Researcher: The target is coenzyme PQQ synthesis protein D (PqqD) from an unclassified Thermococcus, possibly just one domain of it.

Target sequence: MEWIYSKKPKVVEGIIAIEEEGKMKLFNPTTGKKHVLNTTGKYIFQLCDGEKTVEDIWKLVVRDFNCSNIKKVKEDVCRFLYLLAKRGYIEFKE

Starting antibody Fv: VH: QVQLVQSGAEVKKPGSSVKVSCKASGYTRSILNIHWVRQAPGQGLEWIGYIVSEVDLEEYNQKFKDKATITADESTNTAYMELSSLRSEDTAVYYCARLGISSSYWGQGTLVTVSS VL: DIQMTQSPSTLSASVGDRVTITCSASSSTIFFHWYQQKPGKAPKLLIYTTSDLASGVPARFSGSGSGTEFTLTISSLQPDDFATYYCHQRGVTSYTFGQGTKVEVK

Predicted structure:
Amino acid sequence: MEWIYSKKPKVVEGIIAIEEEGKMKLFNPTTGKKHVLNTTGKYIFQLCDGEKTVEDIWKLVVRDFNCSNIKKVKEDVCRFLYLLAKRGYIEFKE
Amino acid sequence: QVQLVQSGAEVKKPGSSVKVSCKASGYTRSILNIHWVRQAPGQGLEWIGYIVSEVDLEEYNQKFKDKATITADESTNTAYMELSSLRSEDTAVYYCARLGISSSYWGQGTLVTVSS
Amino acid sequence: DIQMTQSPSTLSASVGDRVTITCSASSSTIFFHWYQQKPGKAPKLLIYTTSDLASGVPARFSGSGSGTEFTLTISSLQPDDFATYYCHQRGVTSYTFGQGTKVEVK
Repeated sequence: MEWIYSKKPKVVEGIIAIEEEGKMKLFNPTTGKKHVLNTTGKYIFQLCDGEKTVEDIWKLVVRDFNCSNIKKVKEDVCRFLYLLAKRGYIEFKE
Repeated sequence: QVQLVQSGAEVKKPGSSVKVSCKASGYTRSILNIHWVRQAPGQGLEWIGYIVSEVDLEEYNQKFKDKATITADESTNTAYMELSSLRSEDTAVYYCARLGISSSYWGQGTLVTVSS
Repeated sequence: DIQMTQSPSTLSASVGDRVTITCSASSSTIFFHWYQQKPGKAPKLLIYTTSDLASGVPARFSGSGSGTEFTLTISSLQPDDFATYYCHQRGVTSYTFGQGTKVEVK
């Protein structure tokens, strides 16, 4: 999915994020959806500022999570961001 | 599993430079990901910067941006930190470290002494 | 840059005491850690992501906090616990240590 790497994910306005014991709970009051993020998901979500590309984000995951399989990291980050977008938590900017 | 071995202690004159090496070894393939942290005598830990050369990432603590240059040689699995324009205040133990979210591996430290 | 301020700077305690160290960040951090360092040795990761114990760390250590305020607790101080403790934050462009808290024999 090479075209996605240049996109800039951004948290949708109005998403409520509550941090508890190193985890993060998301709530979208518009859709009523709730989601619990693990450590990696919290990290990725906090990088979705509309300025960092998907490429920037997967590189930072490689930096902080001691990864050895870059291809798998790229795929997993893209899949996760796609799921967040499908659930209405983020949107991709140009 | 990961082992970081640093070059030996250095004694330098003010105004000179020093290059400290940090060789990473381990028996699993790993991306070279090295942080540098210093500790002056009797003082706390100061983060200097990091490099992850395989993905072209590096960052510096603003305090050290004009003092330190971090490089890497992936073929020898070795990171380097060069300190320029040394002053007596740069006397410290310099550590290299692999700082993961749930684990850390530290080199043995390299004492750099700057004195006339 | 995020500044990390620990309290107290020095703490005198006896074996068996409950020890509490606090750390305040100047702004929100992504991940928050605690390190232990003994004289002449490299730092050792103690607690990661606020409250998770690193491998081999005894259960008497615990961490808590959120936002900008974090706490390290040793429920019953042991002789091996006299050391200096550093809070540490991991961000996008910076990694910062607190100034340290020395826990010493009373």

Where is the site?

Modeller: It spans helical residues, including Y43, Q46, K59, R63, D64 and I70, and the loop from F65 to S68. All structures and binding effects here are computed predictions, not experimental observations. Numbering is sequential along each chain; HC and LC mark the antibody's heavy and light chains, and unmarked residues are the target's.

Researcher: The first round is HC Y50→E + HC V55→E + HC R98→N. The tyrosine hydrogen-bonds to and lies against R63, the valine contacts W58, K59 and V62, and the arginine hydrogen-bonds to N66. What happens?

Modeller: Predicted binding is greatly reduced, and no reliable pose emerges. Replacing two packing side chains with carboxylates may be costly.

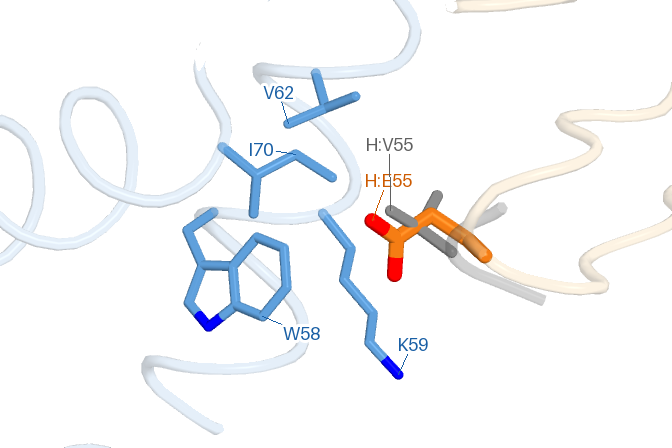
HC V55→E, overlaid on the earlier pose near W58, K59 and V62, with the old side chain gray, the new orange and target residues blue. Throughout, dashed lines are the polar contacts of just the one model drawn; the discussion ignores those that don't recur across predictions.

Researcher: What about HC E54→K + LC S51→L? The glutamate rests on I70; the serine grazes E21.

Modeller: Predicted binding is essentially unchanged, so neither is kept. The leucine gains packing on E21 while the lysine only brushes I70, possibly an even trade.

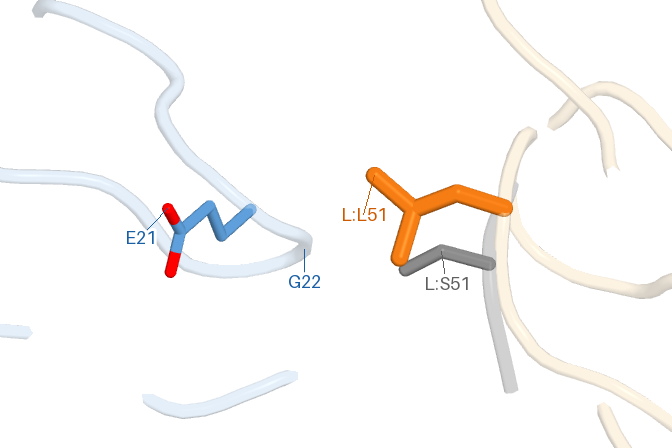
LC S51→L beside E21 and G22.

Researcher: And HC I31→R + HC Y50→W? The isoleucine contacts S68 and I70; the tyrosine holds R63.

Modeller: The pair ranks far lower, without a trustworthy pose. Both replacements are larger, so crowding is plausible.

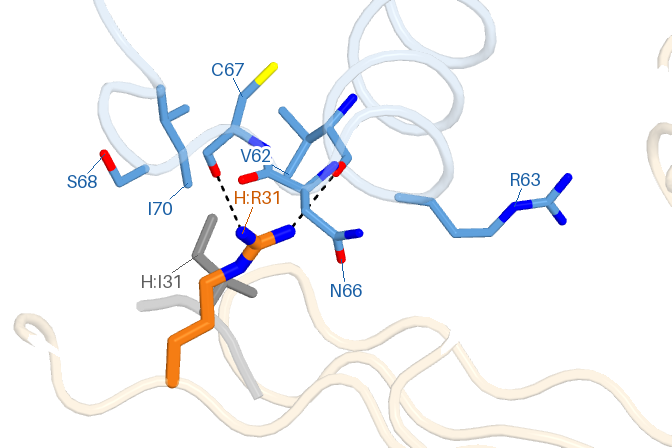
HC I31→R near V62, S68 and I70.

Researcher: Take LC R90→H + LC Y95→F, in CDR-L3. The arginine forms a salt bridge with D64; the tyrosine hydrogen-bonds to R63 and D64 and packs against R63.

Modeller: Predicted binding is improved, making this the running best. The histidine hydrogen-bonds to and packs against D64, the phenylalanine stays on R63, and LC V92 gains L60, though some HC contacts disappear. Close packing may matter more here than charge pairing.

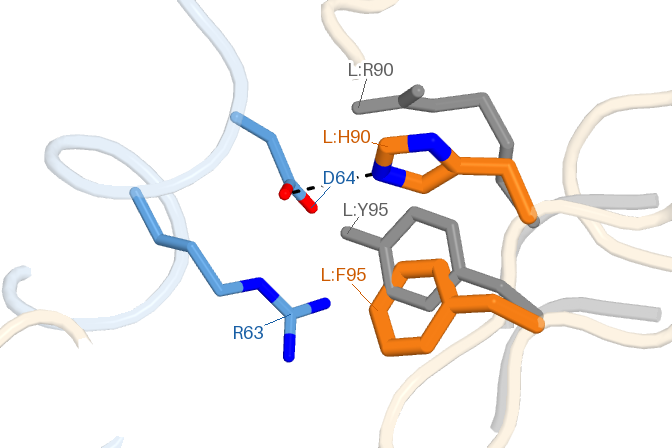
LC R90→H + LC Y95→F beside R63 and D64.

Researcher: Building on that, what of HC I31→V + HC R98→K? The old residues contact I70 and hydrogen-bond to N66, respectively.

Modeller: The pair is predicted to be neutral and is dropped. The valine adds V62 and a backbone hydrogen bond with C67, perhaps offsetting the lysine's lost bond to N66.

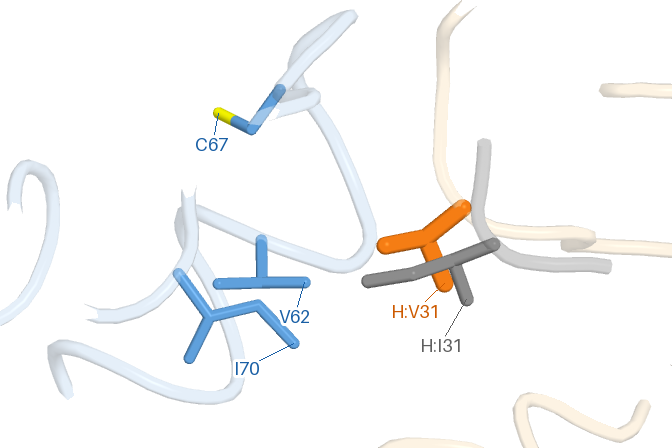
HC I31→V among V62, C67 and I70.

Researcher: Consider HC I31→M + HC V55→D + LC T49→S + LC F95→Y. In order, the old residues contact I70, contact K59, skim E21 and T39, and contact R63.

Modeller: Predicted affinity decreases sharply, and the pose is uncertain. Aspartate beside a largely hydrophobic patch is one suspect among the four.

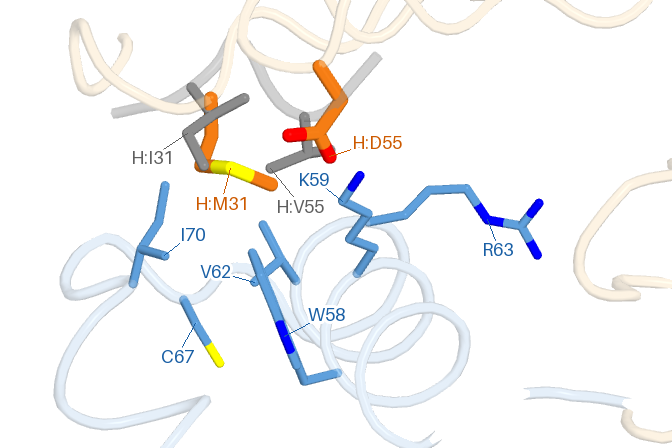
HC I31→M + HC V55→D, overlaid on the earlier pose near W58, K59, V62 and I70.

Researcher: How does HC I31→E + HC Y50→F + HC I101→L + HC S103→P fare? Those positions currently contact I70, hold R63, pack against D64 and F65, and graze N66.

Modeller: It comes out behind in the prediction. The glutamate loses I70, the leucine loses D64, and the proline still just grazes N66. Phenylalanine packs against R63 but lacks the hydroxyl to hydrogen-bond to it. Any of these losses could contribute.

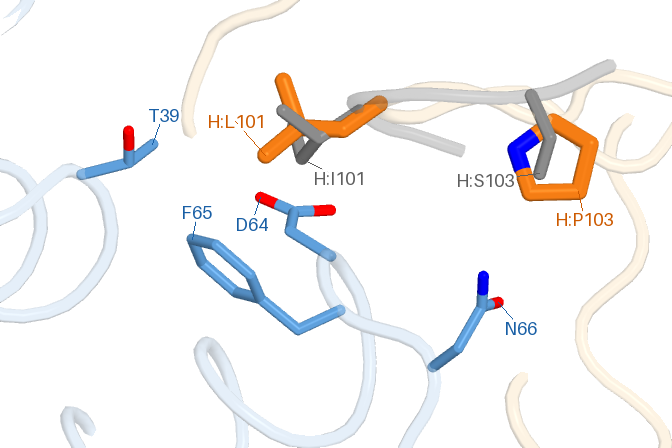
HC I101→L + HC S103→P near D64, F65 and N66.

Researcher: What about HC R29→Y + HC Y50→R? The arginine brushes S68; the tyrosine holds R63.

Modeller: This is predicted to be strongly deleterious, with no dependable pose. The new arginine may repel the similarly charged R63.

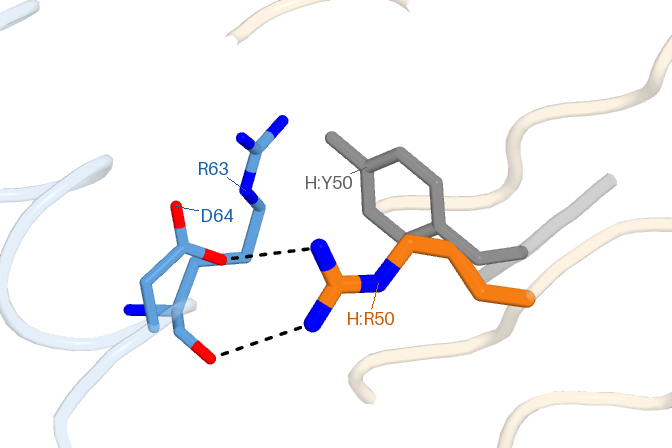
HC Y50→R beside R63 and D64.

Researcher: And HC L57→T + HC S103→A? The leucine lies across K59, L60 and R63; the serine skims N66.

Modeller: The design ranks lower. Neither replacement keeps a stable target contact. Threonine is probably too short to cover the helix as leucine does.

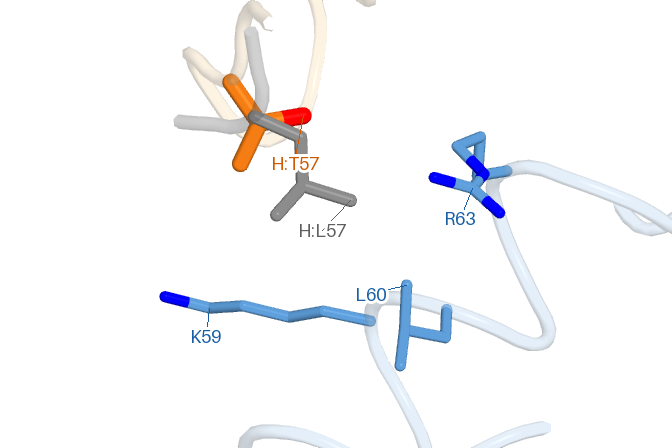
HC L57→T near K59, L60 and R63.

Researcher: Take HC V55→Q + HC R98→N, where the valine contacts K59 and the arginine hydrogen-bonds to N66.

Modeller: Predicted binding is reduced. Both interactions survive with the new side chains, so the contacts don't explain the decline.

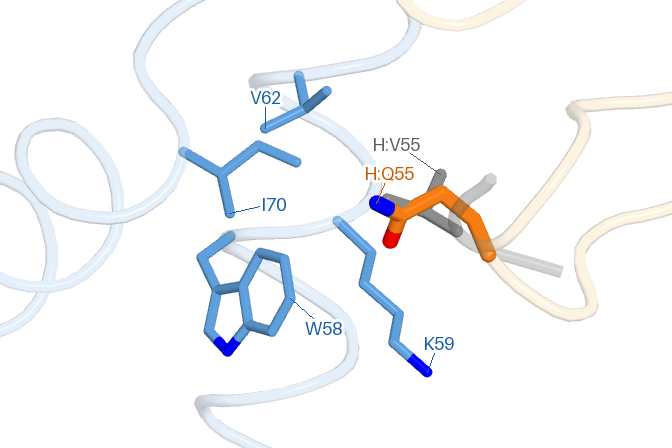
HC V55→Q near W58, K59 and V62.

Researcher: What follows from HC N33→E + LC F31→V + LC G91→Y? The asparagine hydrogen-bonds to R63's backbone, the phenylalanine covers T39, Y43 and F65, and the glycine's backbone bonds to R63.

Modeller: It falls far behind in the prediction. The tyrosine preserves the backbone bond, but the glutamate scarcely reaches R63 and the valine retains only Y43. Losing a hydrogen bond and an aromatic ring's coverage probably hurts.

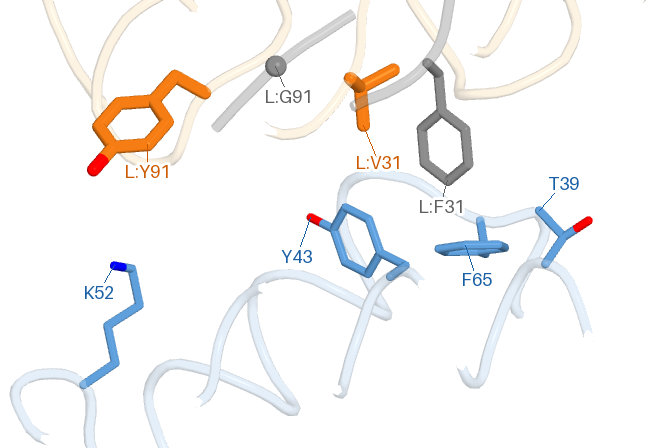
LC F31→V + LC G91→Y near T39, Y43, K52 and F65.

Researcher: Consider HC Y50→R + HC L57→R + LC T49→E. The tyrosine holds R63, the leucine spans K59, L60 and R63, and the threonine skims E21 and T39.

Modeller: Predicted affinity decreases steeply, and the pose is unresolved. Two arginines facing K59 and R63 suggest charge repulsion.

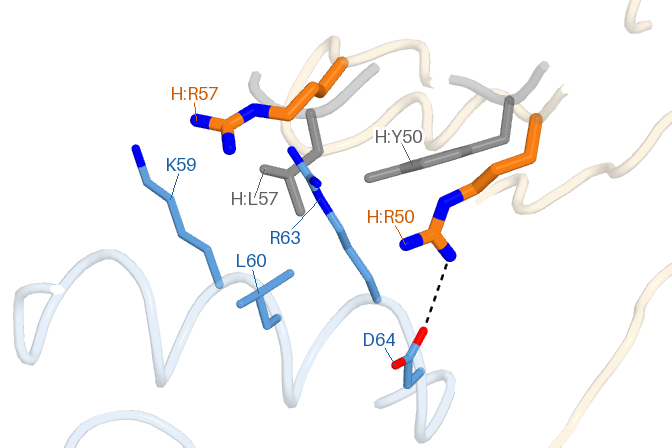
HC Y50→R + HC L57→R near K59, L60, R63 and D64.

Researcher: How about HC R29→G + HC G100→L + LC F31→Y? The arginine brushes S68, the glycine has no lasting contact, and the phenylalanine covers T39, Y43 and F65.

Modeller: This comes out ahead in the prediction and becomes the running best. The leucine packs against D64, F65 and N66, while the new glycine skims C67 and S68. The tyrosine gives up T39 and F65 but keeps Y43 and hydrogen-bonds to Q46. Filling unused space from CDR-H3 and adding a polar bond may both help.

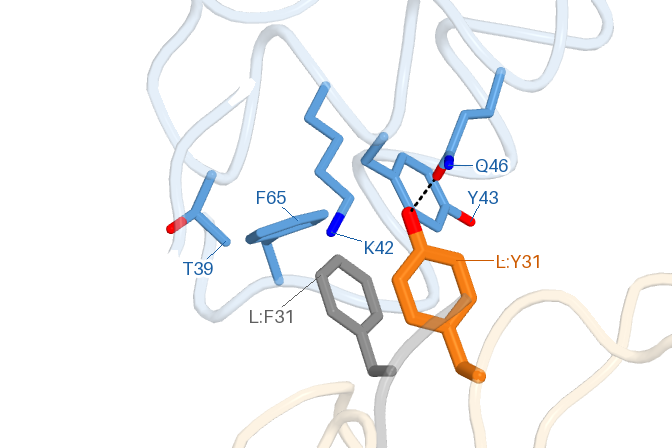
LC F31→Y near Y43, Q46 and F65.

Researcher: From there, take HC Y50→E + HC L99→F + LC I30→L + LC Y31→W. The HC tyrosine holds R63, the leucine grazes R63 and D64, the isoleucine grazes Q46, and the LC tyrosine engages Y43 and Q46.

Modeller: Predicted binding is greatly reduced. The glutamate forms a salt bridge with R63, and the tryptophan keeps both partners and adds L47; the other two remain marginal. HC L57 loses K59. A salt bridge may be a poor substitute for tyrosine's combined packing and hydrogen bonding.

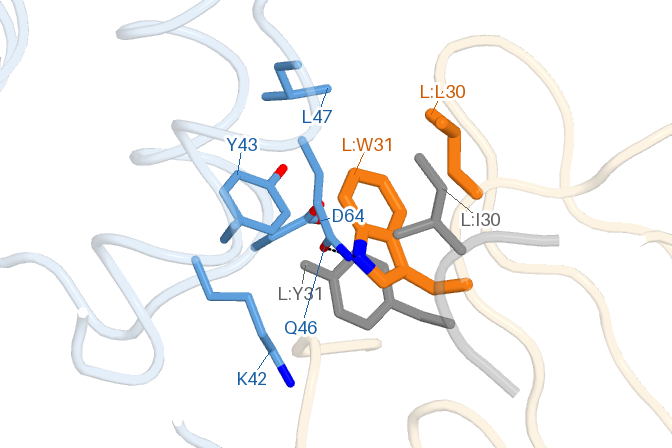
LC I30→L + LC Y31→W near Y43, Q46 and L47.

Researcher: What about HC I31→A + HC N33→V + HC S53→P + LC I30→N? The HC isoleucine contacts V62 and I70, the asparagine bonds to R63's backbone, the serine has no regular partner, and the LC isoleucine grazes Q46.

Modeller: Predicted affinity increases, and this becomes the running best. The valine packs against R63 and the new asparagine against Q46; the alanine makes only light contact, and the proline has no steady partner. HC S30 gains a hydrogen bond to N66 and HC E54 contacts I70, although HC L57 loses R63. The smaller alanine may let the loops settle differently, but no mutation is isolated.

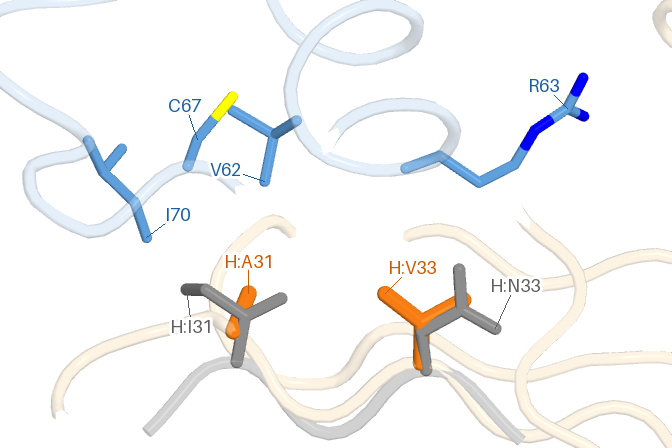
HC I31→A + HC N33→V near V62, R63, C67 and I70.

Researcher: And HC S30→K + HC V33→N? The serine hydrogen-bonds to N66; the valine rests on R63.

Modeller: Predicted binding is about unchanged, so neither is kept. The lysine trades the hydrogen bond for packing along N66, C67 and S68, and the asparagine restores the bond to R63's backbone. These exchanges may balance.

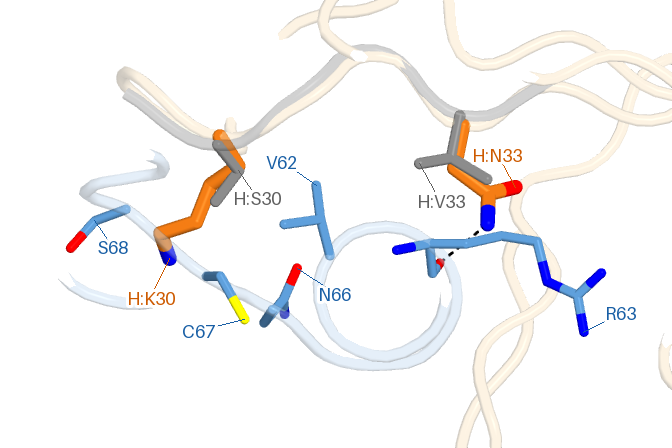
HC S30→K + HC V33→N near R63, N66, C67 and S68.

Researcher: Which design is best overall?

Modeller: The one combining rounds 4, 13 and 15. It ranks far higher than the start, with a confidently predicted interface.

Its sequence: VH: QVQLVQSGAEVKKPGSSVKVSCKASGYTGSALVIHWVRQAPGQGLEWIGYIVPEVDLEEYNQKFKDKATITADESTNTAYMELSSLRSEDTAVYYCARLLISSSYWGQGTLVTVSS VL: DIQMTQSPSTLSASVGDRVTITCSASSSTNYFHWYQQKPGKAPKLLIYTTSDLASGVPARFSGSGSGTEFTLTISSLQPDDFATYYCHQHGVTSFTFGQGTKVEVK

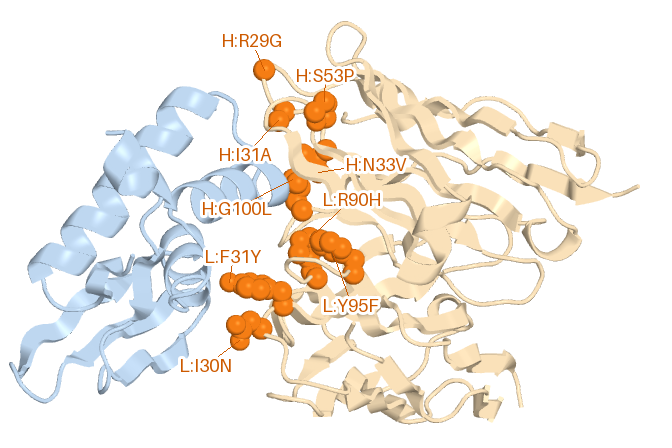
The final complex, target pale blue and binder pale orange, with side chains that differ from the start as orange spheres.

Researcher: What does this target want from a binder?

Modeller: The predictions favor surrounding R63 with uncharged side chains: HC Y50 for packing and hydrogen bonding, HC V33, HC V52 and LC F95 for packing, plus backbone bonds from LC G91 and LC V92. They favor hydrophobic HC V55 and HC L57 along the K59 helix, HC L100 and HC I101 over D64 and F65, and a hydrogen-bonding ring at LC H90 for D64. Aromatic LC Y31 suits Y43 and Q46, while polar HC S30 and HC R98 serve N66.

They argue against replacing HC Y50, putting polar or charged residues at HC V55 or HC L57, and placing long side chains at HC position 31. Every such design ranks lower, though each carries other mutations too, so individual effects remain inferences.